The target was small ribosomal subunit protein uS7.

Target sequence: MTRKGDYEKRKPVEPDSKFKSTQVQRFINRVMRNGKKSTAQRIVYSSFDLVKEKTKQEPIEIFKKAIRNVTPLVKVKARRIGGSTYQVPIEVGQFEGESLGSRWLINAAKSRSGKSFSEKLASELSDAFNGQGTAVKKKEDTHKMAEANKAFAHYRY

Starting minibinder sequence: SEYDKLSPRERRLFRRYVRALRAARRGSRAAERELERLLKEYVEAFTLEEVKRIAAAVIEEMQ

Backbone model:
Amino acid sequence: MTRKGDYEKRKPVEPDSKFKSTQVQRFINRVMRNGKKSTAQRIVYSSFDLVKEKTKQEPIEIFKKAIRNVTPLVKVKARRIGGSTYQVPIEVGQFEGESLGSRWLINAAKSRSGKSFSEKLASELSDAFNGQGTAVKKKEDTHKMAEANKAFAHYRY
Amino acid sequence: SEYDKLSPRERRLFRRYVRALRAARRGSRAAERELERLLKEYVEAFTLEEVKRIAAAVIEEMQ
Repeated sequence: MTRKGDYEKRKPVEPDSKFKSTQVQRFINRVMRNGKKSTAQRIVYSSFDLVKEKTKQEPIEIFKKAIRNVTPLVKVKARRIGGSTYQVPIEVGQFEGESLGSRWLINAAKSRSGKSFSEKLASELSDAFNGQGTAVKKKEDTHKMAEANKAFAHYRY
Repeated sequence: SEYDKLSPRERRLFRRYVRALRAARRGSRAAERELERLLKEYVEAFTLEEVKRIAAAVIEEMQ
């Protein structure tokens, strides 16, 4: 059971069984649908096997860098001022940032062409590791929007 | 000046944005809608470094 923000920080997760990583376990939980944790676990571990074959590197290290590359430091939040709605930049903490980045990875993988979700996820993880792919682009666009709004919000209000 | 660092393409967006900002400060709802459109164009068409340069120029101009 995953919730945004402080609830994720206050309900620690048991490390995953294979890599002994709480970061991997949180990712498995985010992949999980309809409470099917063993299915999500199989998908993630299969994607790691495919990533290892493709990159010849340890999948846990690929995963860590992919997560860093998609983790935003800011987001934009709608705020009503004078009857108008504006997008205001807000810094995000580590847990919320990783949650956003992980969600972007999963969504980007779902939108790929391919046979299985494990194959699509492996491709997106590999691209994110290299600083590429749809999830990294989402993080970059979010940072550009935040920077643009930071500059202009002072003069609109 | 930060404006002098801008390319011609960046200067075109800068001018549109400053004009819209001034009009929006005066209460124009059309200018507020233009600012929203310009933000999307800004994100879609420019790199983060270009966005930073334009933002610095807007900040300097609106002081």

All structures and binding effects described here came from computation, and none was measured.

Modeling suggested that, upon Val43→Asn in its second helix, the binder lost affinity for the target. Val43 had rested against the target's Asp141, Lys144 and Met145, with a backbone hydrogen bond to Lys144. The variant could not be placed reliably on the target, but a polar amide is plausibly a poor partner for a methionine and the hydrocarbon stem of a lysine. The starting sequence remained the parent, meaning the best design so far and the basis for the next.

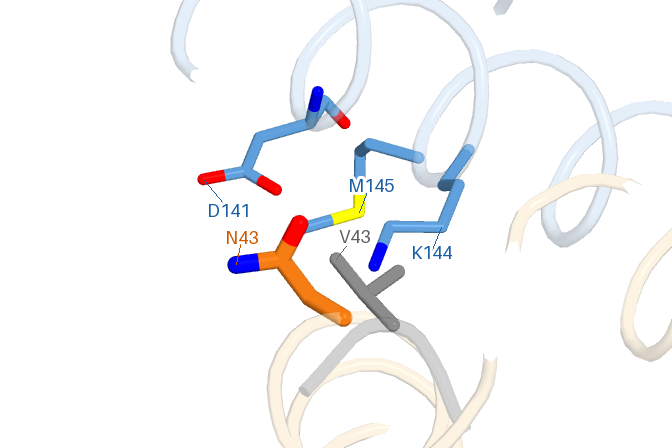
Val43→Asn, with the old side chain in gray, the new one in orange, and the target's Asp141, Lys144 and Met145 in blue. Dashes in these pictures mark polar contacts in a single prediction; only those that persist from model to model count as bonds in the text.

The design combining Glu32→Pro and Met62→Asn was expected to bind about as strongly as the parent. In helix 2, Glu32 had hydrogen-bonded to target Ser84, whereas the proline made no lasting contact. In helix 3, Asn62 lay against target Tyr155 just as the methionine had. Neither original side chain seemed essential, although opposing effects could have cancelled, and neither change was kept.

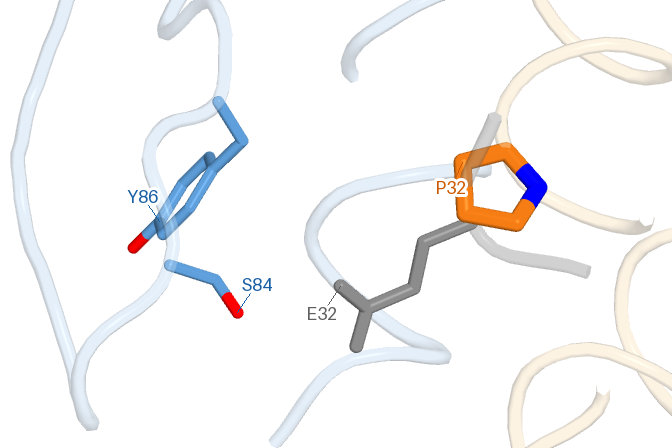
Glu32→Pro, shown with the target's Ser84 and Tyr86.

Leu21→Gly with Phe46→Asp was predicted to leave the binder's hold looser than the parent's. Leu21, in helix 1, had leaned on the target's Phe152 and Tyr155, while the backbone of Phe46, in the loop after helix 2, had hydrogen-bonded to target Lys144. No dependable arrangement emerged for the variant. Glycine removes a nonpolar side chain and tends to destabilize helices, and aspartate puts a charge where a ring had been, so either could have been responsible.

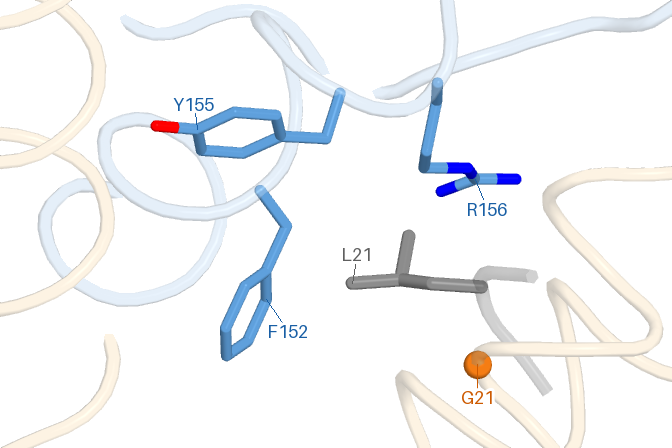
Leu21→Gly, overlaid on the parent's pose, with the target's Phe152, Tyr155 and Arg156.

With Tyr17→Ser and Glu32→Pro together, the calculations suggested that the binder lost affinity. Tyr17, in helix 1, had only grazed target Phe152, and Glu32 had supplied the hydrogen bond to target Ser84. The variant's position was uncertain, and those modest contacts did not readily explain the loss. The earlier tolerance of proline cast suspicion on the serine or the combination, without settling the matter.

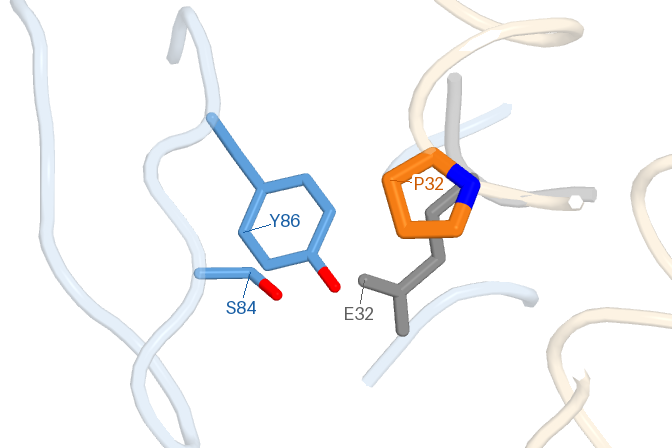
Glu32→Pro, superimposed on the parent's pose, with the target's Ser84 and Tyr86.

The Leu39→Asp variant was predicted to bind less strongly. From helix 2, Leu39 had nestled against the target's Ala148, Asn149 and Phe152, and with aspartate the model found no convincing way to seat the binder. Burying a carboxylate against a methyl group and an aromatic ring costs it its water with little in return, which was a likely reason for the loss.

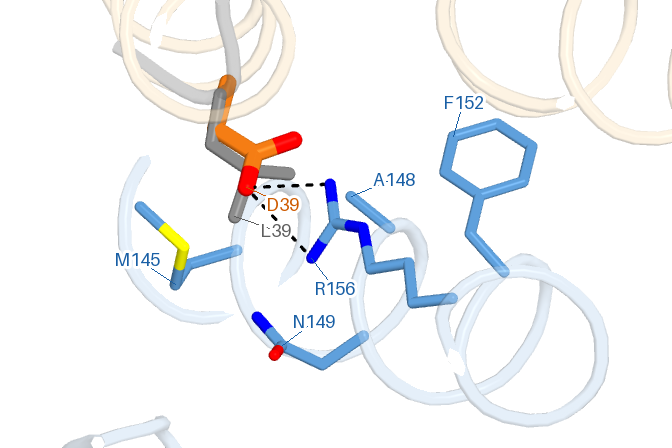
Leu39→Asp, shown with the target's Met145, Ala148, Asn149, Phe152 and Arg156.

Tyr42→Leu loosened the binder's computed hold relative to the parent. The helix 2 tyrosine had covered target Ala148, and the leucine variant gave no trustworthy complex to compare. Since leucine is also hydrophobic, the reach and flat shape of the ring may have mattered over so small a target residue.

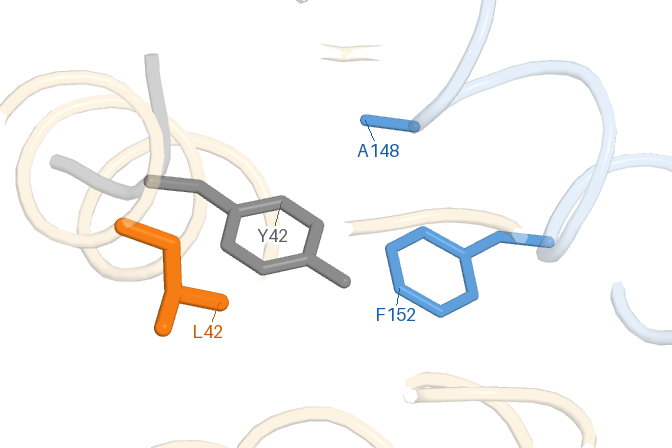
Tyr42→Leu, laid onto the parent's pose, with the target's Ala148 and Phe152.

Modeling indicated that, upon Leu21→Ile, the binder roughly retained its affinity. Isoleucine preserved the size and nonpolar character of the side chain that had met the target's Phe152 and Tyr155, which could account for the tolerance. The variant's placement was doubtful, however, so those contacts could not be confirmed, and the parent kept its leucine.

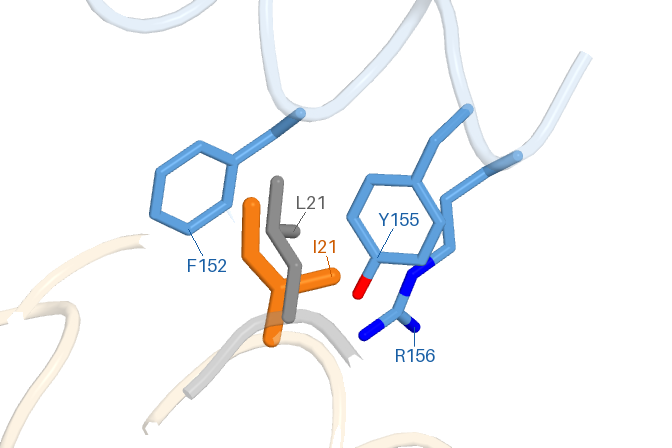
Leu21→Ile, shown with the target's Phe152, Tyr155 and Arg156.

The design carrying Val43→Asp and Lys52→Leu was expected to bind more weakly, and its geometry on the target was unresolved. An aspartate in the valine's place would have faced the target's nonpolar Met145 and like-charged Asp141, even with Lys144 nearby. Lys52, in helix 3, had lain along target Glu147, so leucine also removed a positive charge beside an acid. The effects could not be separated, though the result echoed that of asparagine at position 43.

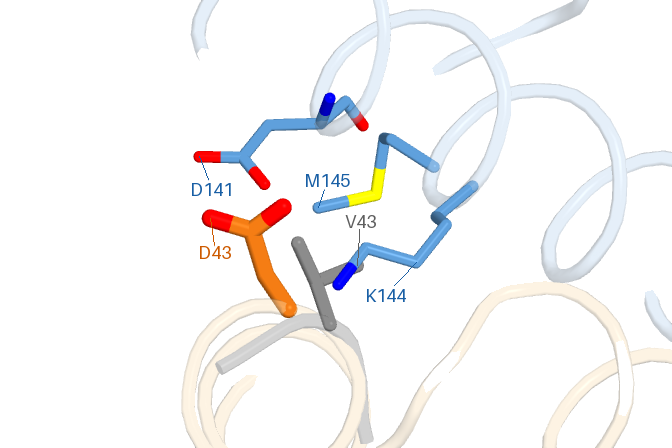
Val43→Asp, overlaid on the parent's pose, with the target's Asp141, Lys144 and Met145.

Glu32→Pro with Val51→Ile was predicted to tighten the binder's hold. In helix 3, Val51 had touched the target's Glu147 and Ala148, and the larger isoleucine kept both while reaching Lys144. Pro32 gave up the hydrogen bond to target Ser84 but this time settled against Ser84 and Tyr86. Better nonpolar contact at either site could have contributed, and both changes passed into the new parent.

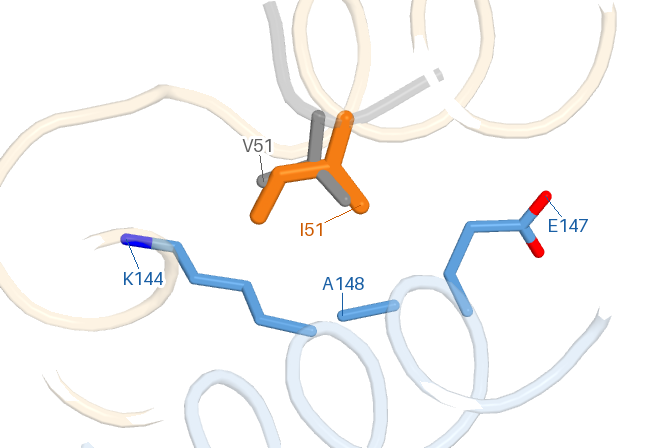
Val51→Ile, shown with the target's Lys144, Glu147 and Ala148.

When Leu39→Asp was made in this parent, modeling again suggested a loss of affinity. Here the leucine had sat against the target's Met145 and Ala148, and the aspartate variant once more lacked a well-defined binding mode. The same outcome in two backgrounds strengthened the inference that this patch disfavored a buried charge.

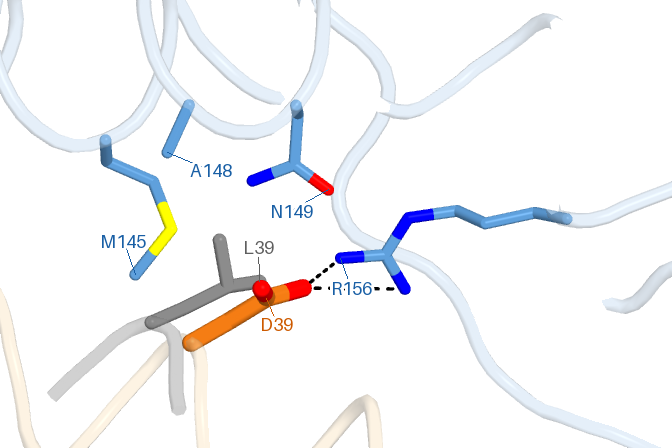
Leu39→Asp, shown with the target's Met145, Ala148, Asn149 and Arg156.

The Ala55→Ser variant was predicted to bind more strongly. Ala55, in helix 3, had made only glancing contact with the target's Glu147 and Ala151, whereas serine formed a hydrogen bond to the backbone of Glu147. A hydroxyl adds little bulk, and it apparently found a polar partner without crowding the neighboring helix. This design became the parent.

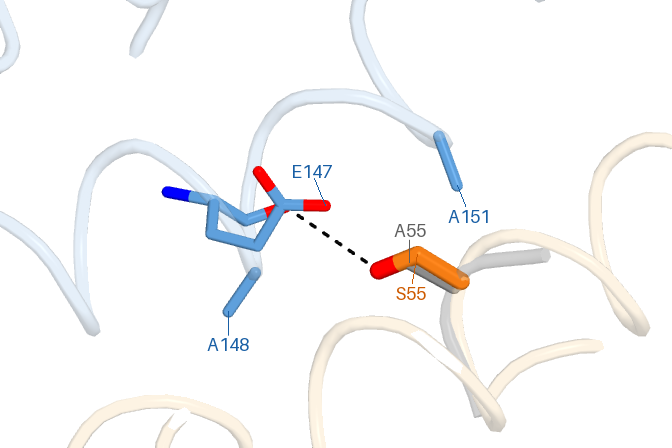
Ala55→Ser, shown with the target's Glu147, Ala148 and Ala151.

Tyr17→Ser left the predicted hold far tighter than the parent's. In that parent, Tyr17 had hydrogen-bonded to the target backbone at Ala148 and Phe152 and pressed against Ala151, while the serine merely brushed Phe152. The gains lay along helix 2, where binder Leu35 picked up target Arg156, binder Leu39 reached Phe152, and binder Tyr42 met Ala148. In exchange, binder Pro32 left target Tyr86, binder Lys40 left Met145, and binder Glu44 lost a salt bridge to Lys137.

Removing the bulky ring may have let helix 2 seat more snugly. The earlier design with Ser17 and Pro32 had differed from this one only in lacking Ile51 and Ser55, so the benefit appeared to depend on one or both of those helix 3 residues. Ser17 was carried forward.

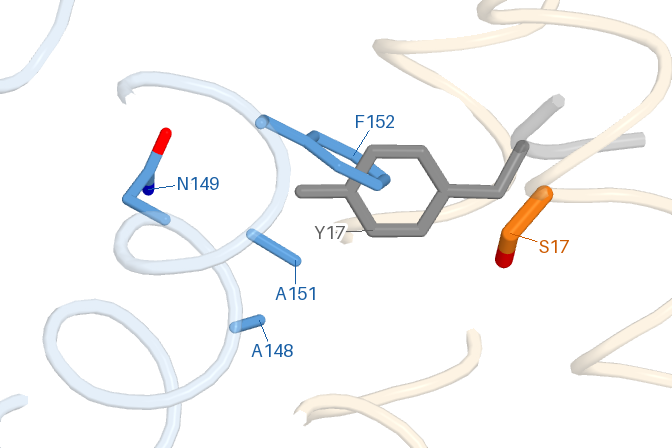
Tyr17→Ser, shown with the target's Ala148, Asn149, Ala151 and Phe152.

Upon Leu39→His, the binder suffered a large loss of modeled affinity. Leucine had by now been touching the target's Met145, Ala148, Asn149 and Phe152. Histidine kept Met145 and Phe152 and hydrogen-bonded to Asn149, but it lost Ala148, and binder Leu35 parted from target Arg156. The new hydrogen bond apparently could not pay for putting a rigid, polar ring where an aliphatic side chain had fitted.

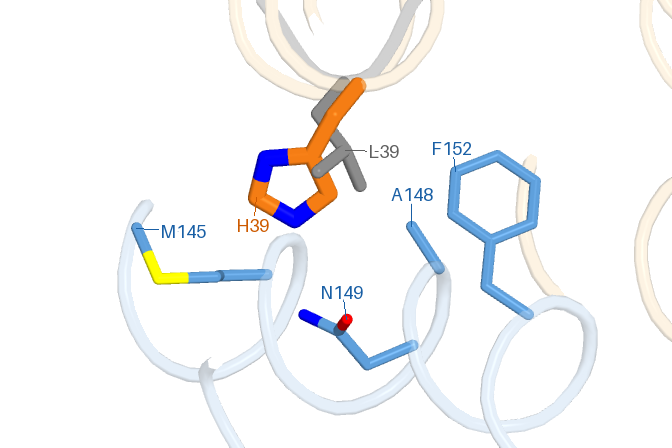
Leu39→His, shown with the target's Met145, Ala148, Asn149 and Phe152.

The Gln63→Asp variant was expected to bind about as well as the parent. The binder's C-terminal glutamine had hydrogen-bonded through its backbone to target Tyr155, and aspartate also made a hydrogen bond to that tyrosine. A chain end is usually mobile and well hydrated, which may explain why the added charge mattered little. The change was not adopted.

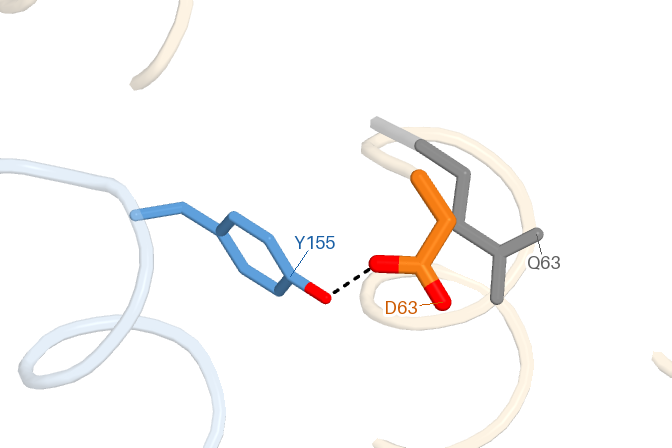
Gln63→Asp, shown with the target's Tyr155.

Ile51→Thr was computed to slacken the binder's hold. Threonine stayed in touch with the target's Glu147 and Ala148 but no longer reached Lys144. Both side chains branch at the beta carbon, so the loss pointed to the length and hydrophobicity of isoleucine, which can lie along the carbon stems of charged residues.

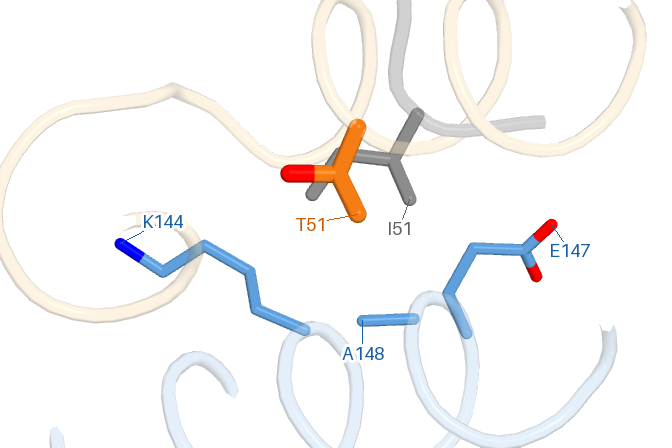
Ile51→Thr, shown with the target's Lys144, Glu147 and Ala148.

Modeling suggested that Leu39→Phe and Leu48→Phe together cost the binder affinity. Phe39 retained the target's Ala148, Asn149 and Phe152 but lost Met145, and Phe48, early in helix 3, retained His143 and Glu147 but lost Lys144. Binder Ile59 gained target Lys150, while the binder's Leu35 and Val43 no longer rested on Arg156 and Lys144, respectively. The larger rings seemed to shift the interface instead of filling it, though neither could be blamed alone.

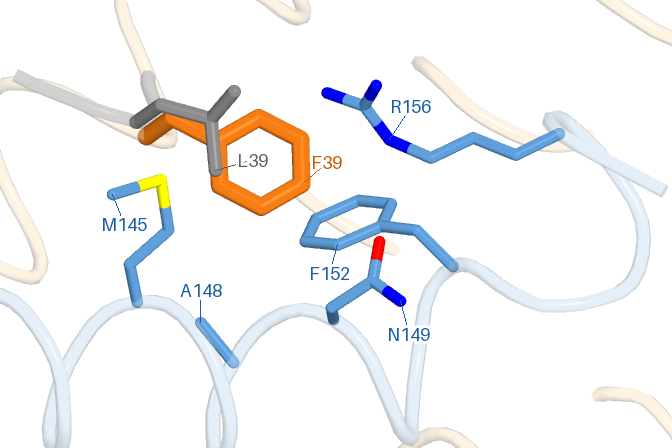
Leu39→Phe, shown with the target's Met145, Ala148, Asn149, Phe152 and Arg156.

The design with Ser17→Ala and Ile51→Val was predicted to bind less strongly. Alanine lost the serine's faint contact with target Phe152, while valine still touched Lys144, Glu147 and Ala148. Nearby, binder Val43 lost its packing against target Lys144 and binder Leu48 slipped off Glu147, although binder Ile59 gained Lys150. A smaller residue at 51 may have loosened that cluster, but a contribution from position 17 could not be excluded.

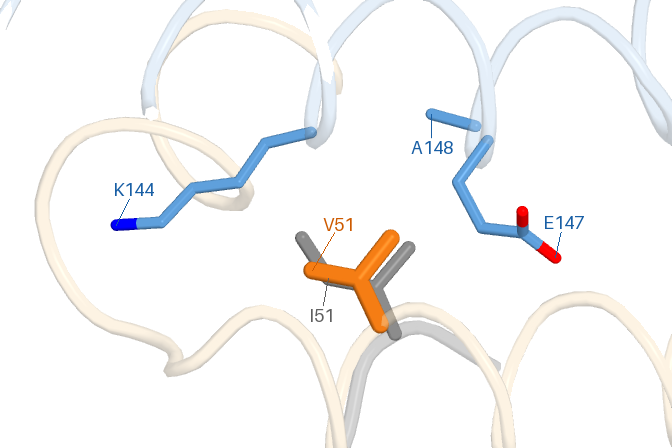
Ile51→Val, shown with the target's Lys144, Glu147 and Ala148.

Phe46→Asp with Val58→Gln left the predicted hold far looser. Phe46 had provided the loop's backbone hydrogen bond to target Lys144, and Val58, in helix 3, had abutted target Ala151. The variant could not be positioned with any certainty. Aspartate could in principle make the same backbone bond, so any harm there may have come through the shape of the loop, while glutamine may have been too long and polar to face an alanine. Neither change was tested alone.

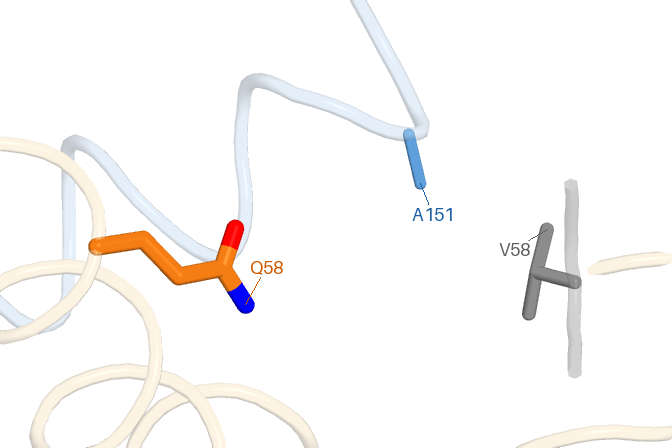
Val58→Gln, superimposed on the parent's pose, with the target's Ala151.

The best design overall carried Tyr17→Ser, Glu32→Pro, Val51→Ile and Ala55→Ser. It was predicted to bind far better than the starting design, and its interface was modeled with confidence.

Final sequence: SEYDKLSPRERRLFRRSVRALRAARRGSRAAPRELERLLKEYVEAFTLEEIKRISAAVIEEMQ

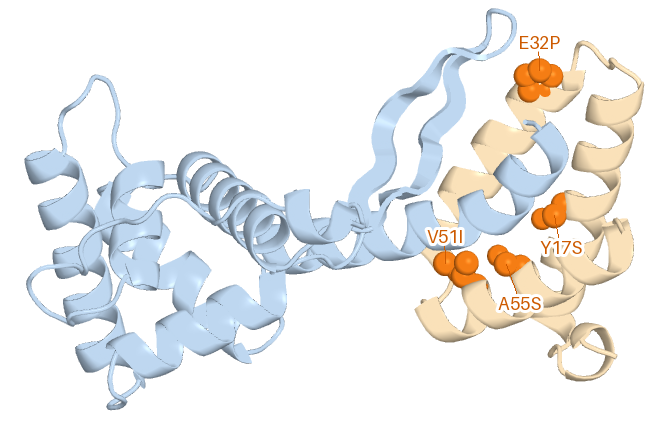
The whole final complex, with the target in pale blue, the binder in pale orange, and the side chains that differ from the start as orange spheres.

Taken together, the predictions favored a binder that laid closely fitting, mostly nonpolar side chains along the target's helical surface from Asp141 to Arg156. On binder helix 2, that meant leucine at 39 against the target's Met145, Ala148, Asn149 and Phe152, tyrosine at 42 over Ala148 and Phe152, and valine at 43 beside Asp141, Lys144 and Met145. On helix 3, it meant isoleucine at 51, reaching target Lys144, and serine at 55, bonded to the backbone of Glu147. Around this core, the binder's Leu21, Leu35 and Leu38 gathered at target Phe152, its Leu48 and Lys52 flanked Glu147, and its Val58 and Ile59 covered Ala151. Binder backbone hydrogen bonds secured target Lys144 toward one end and Tyr155 toward the other.

A small serine was favored over tyrosine at binder position 17, but only once Ile51 and Ser55 were present, and the similar isoleucine at 21 and the polar replacements at 62 and 63 appeared to be tolerated. The predictions disfavored polar or charged side chains at 39 and 43, threonine at 51 and leucine at 42, as well as the paired changes that put aspartate at 46 or phenylalanine at both 39 and 48. A new hydrogen bond seemed to help when it left the nonpolar fit intact, but not when it came at the expense of that fit.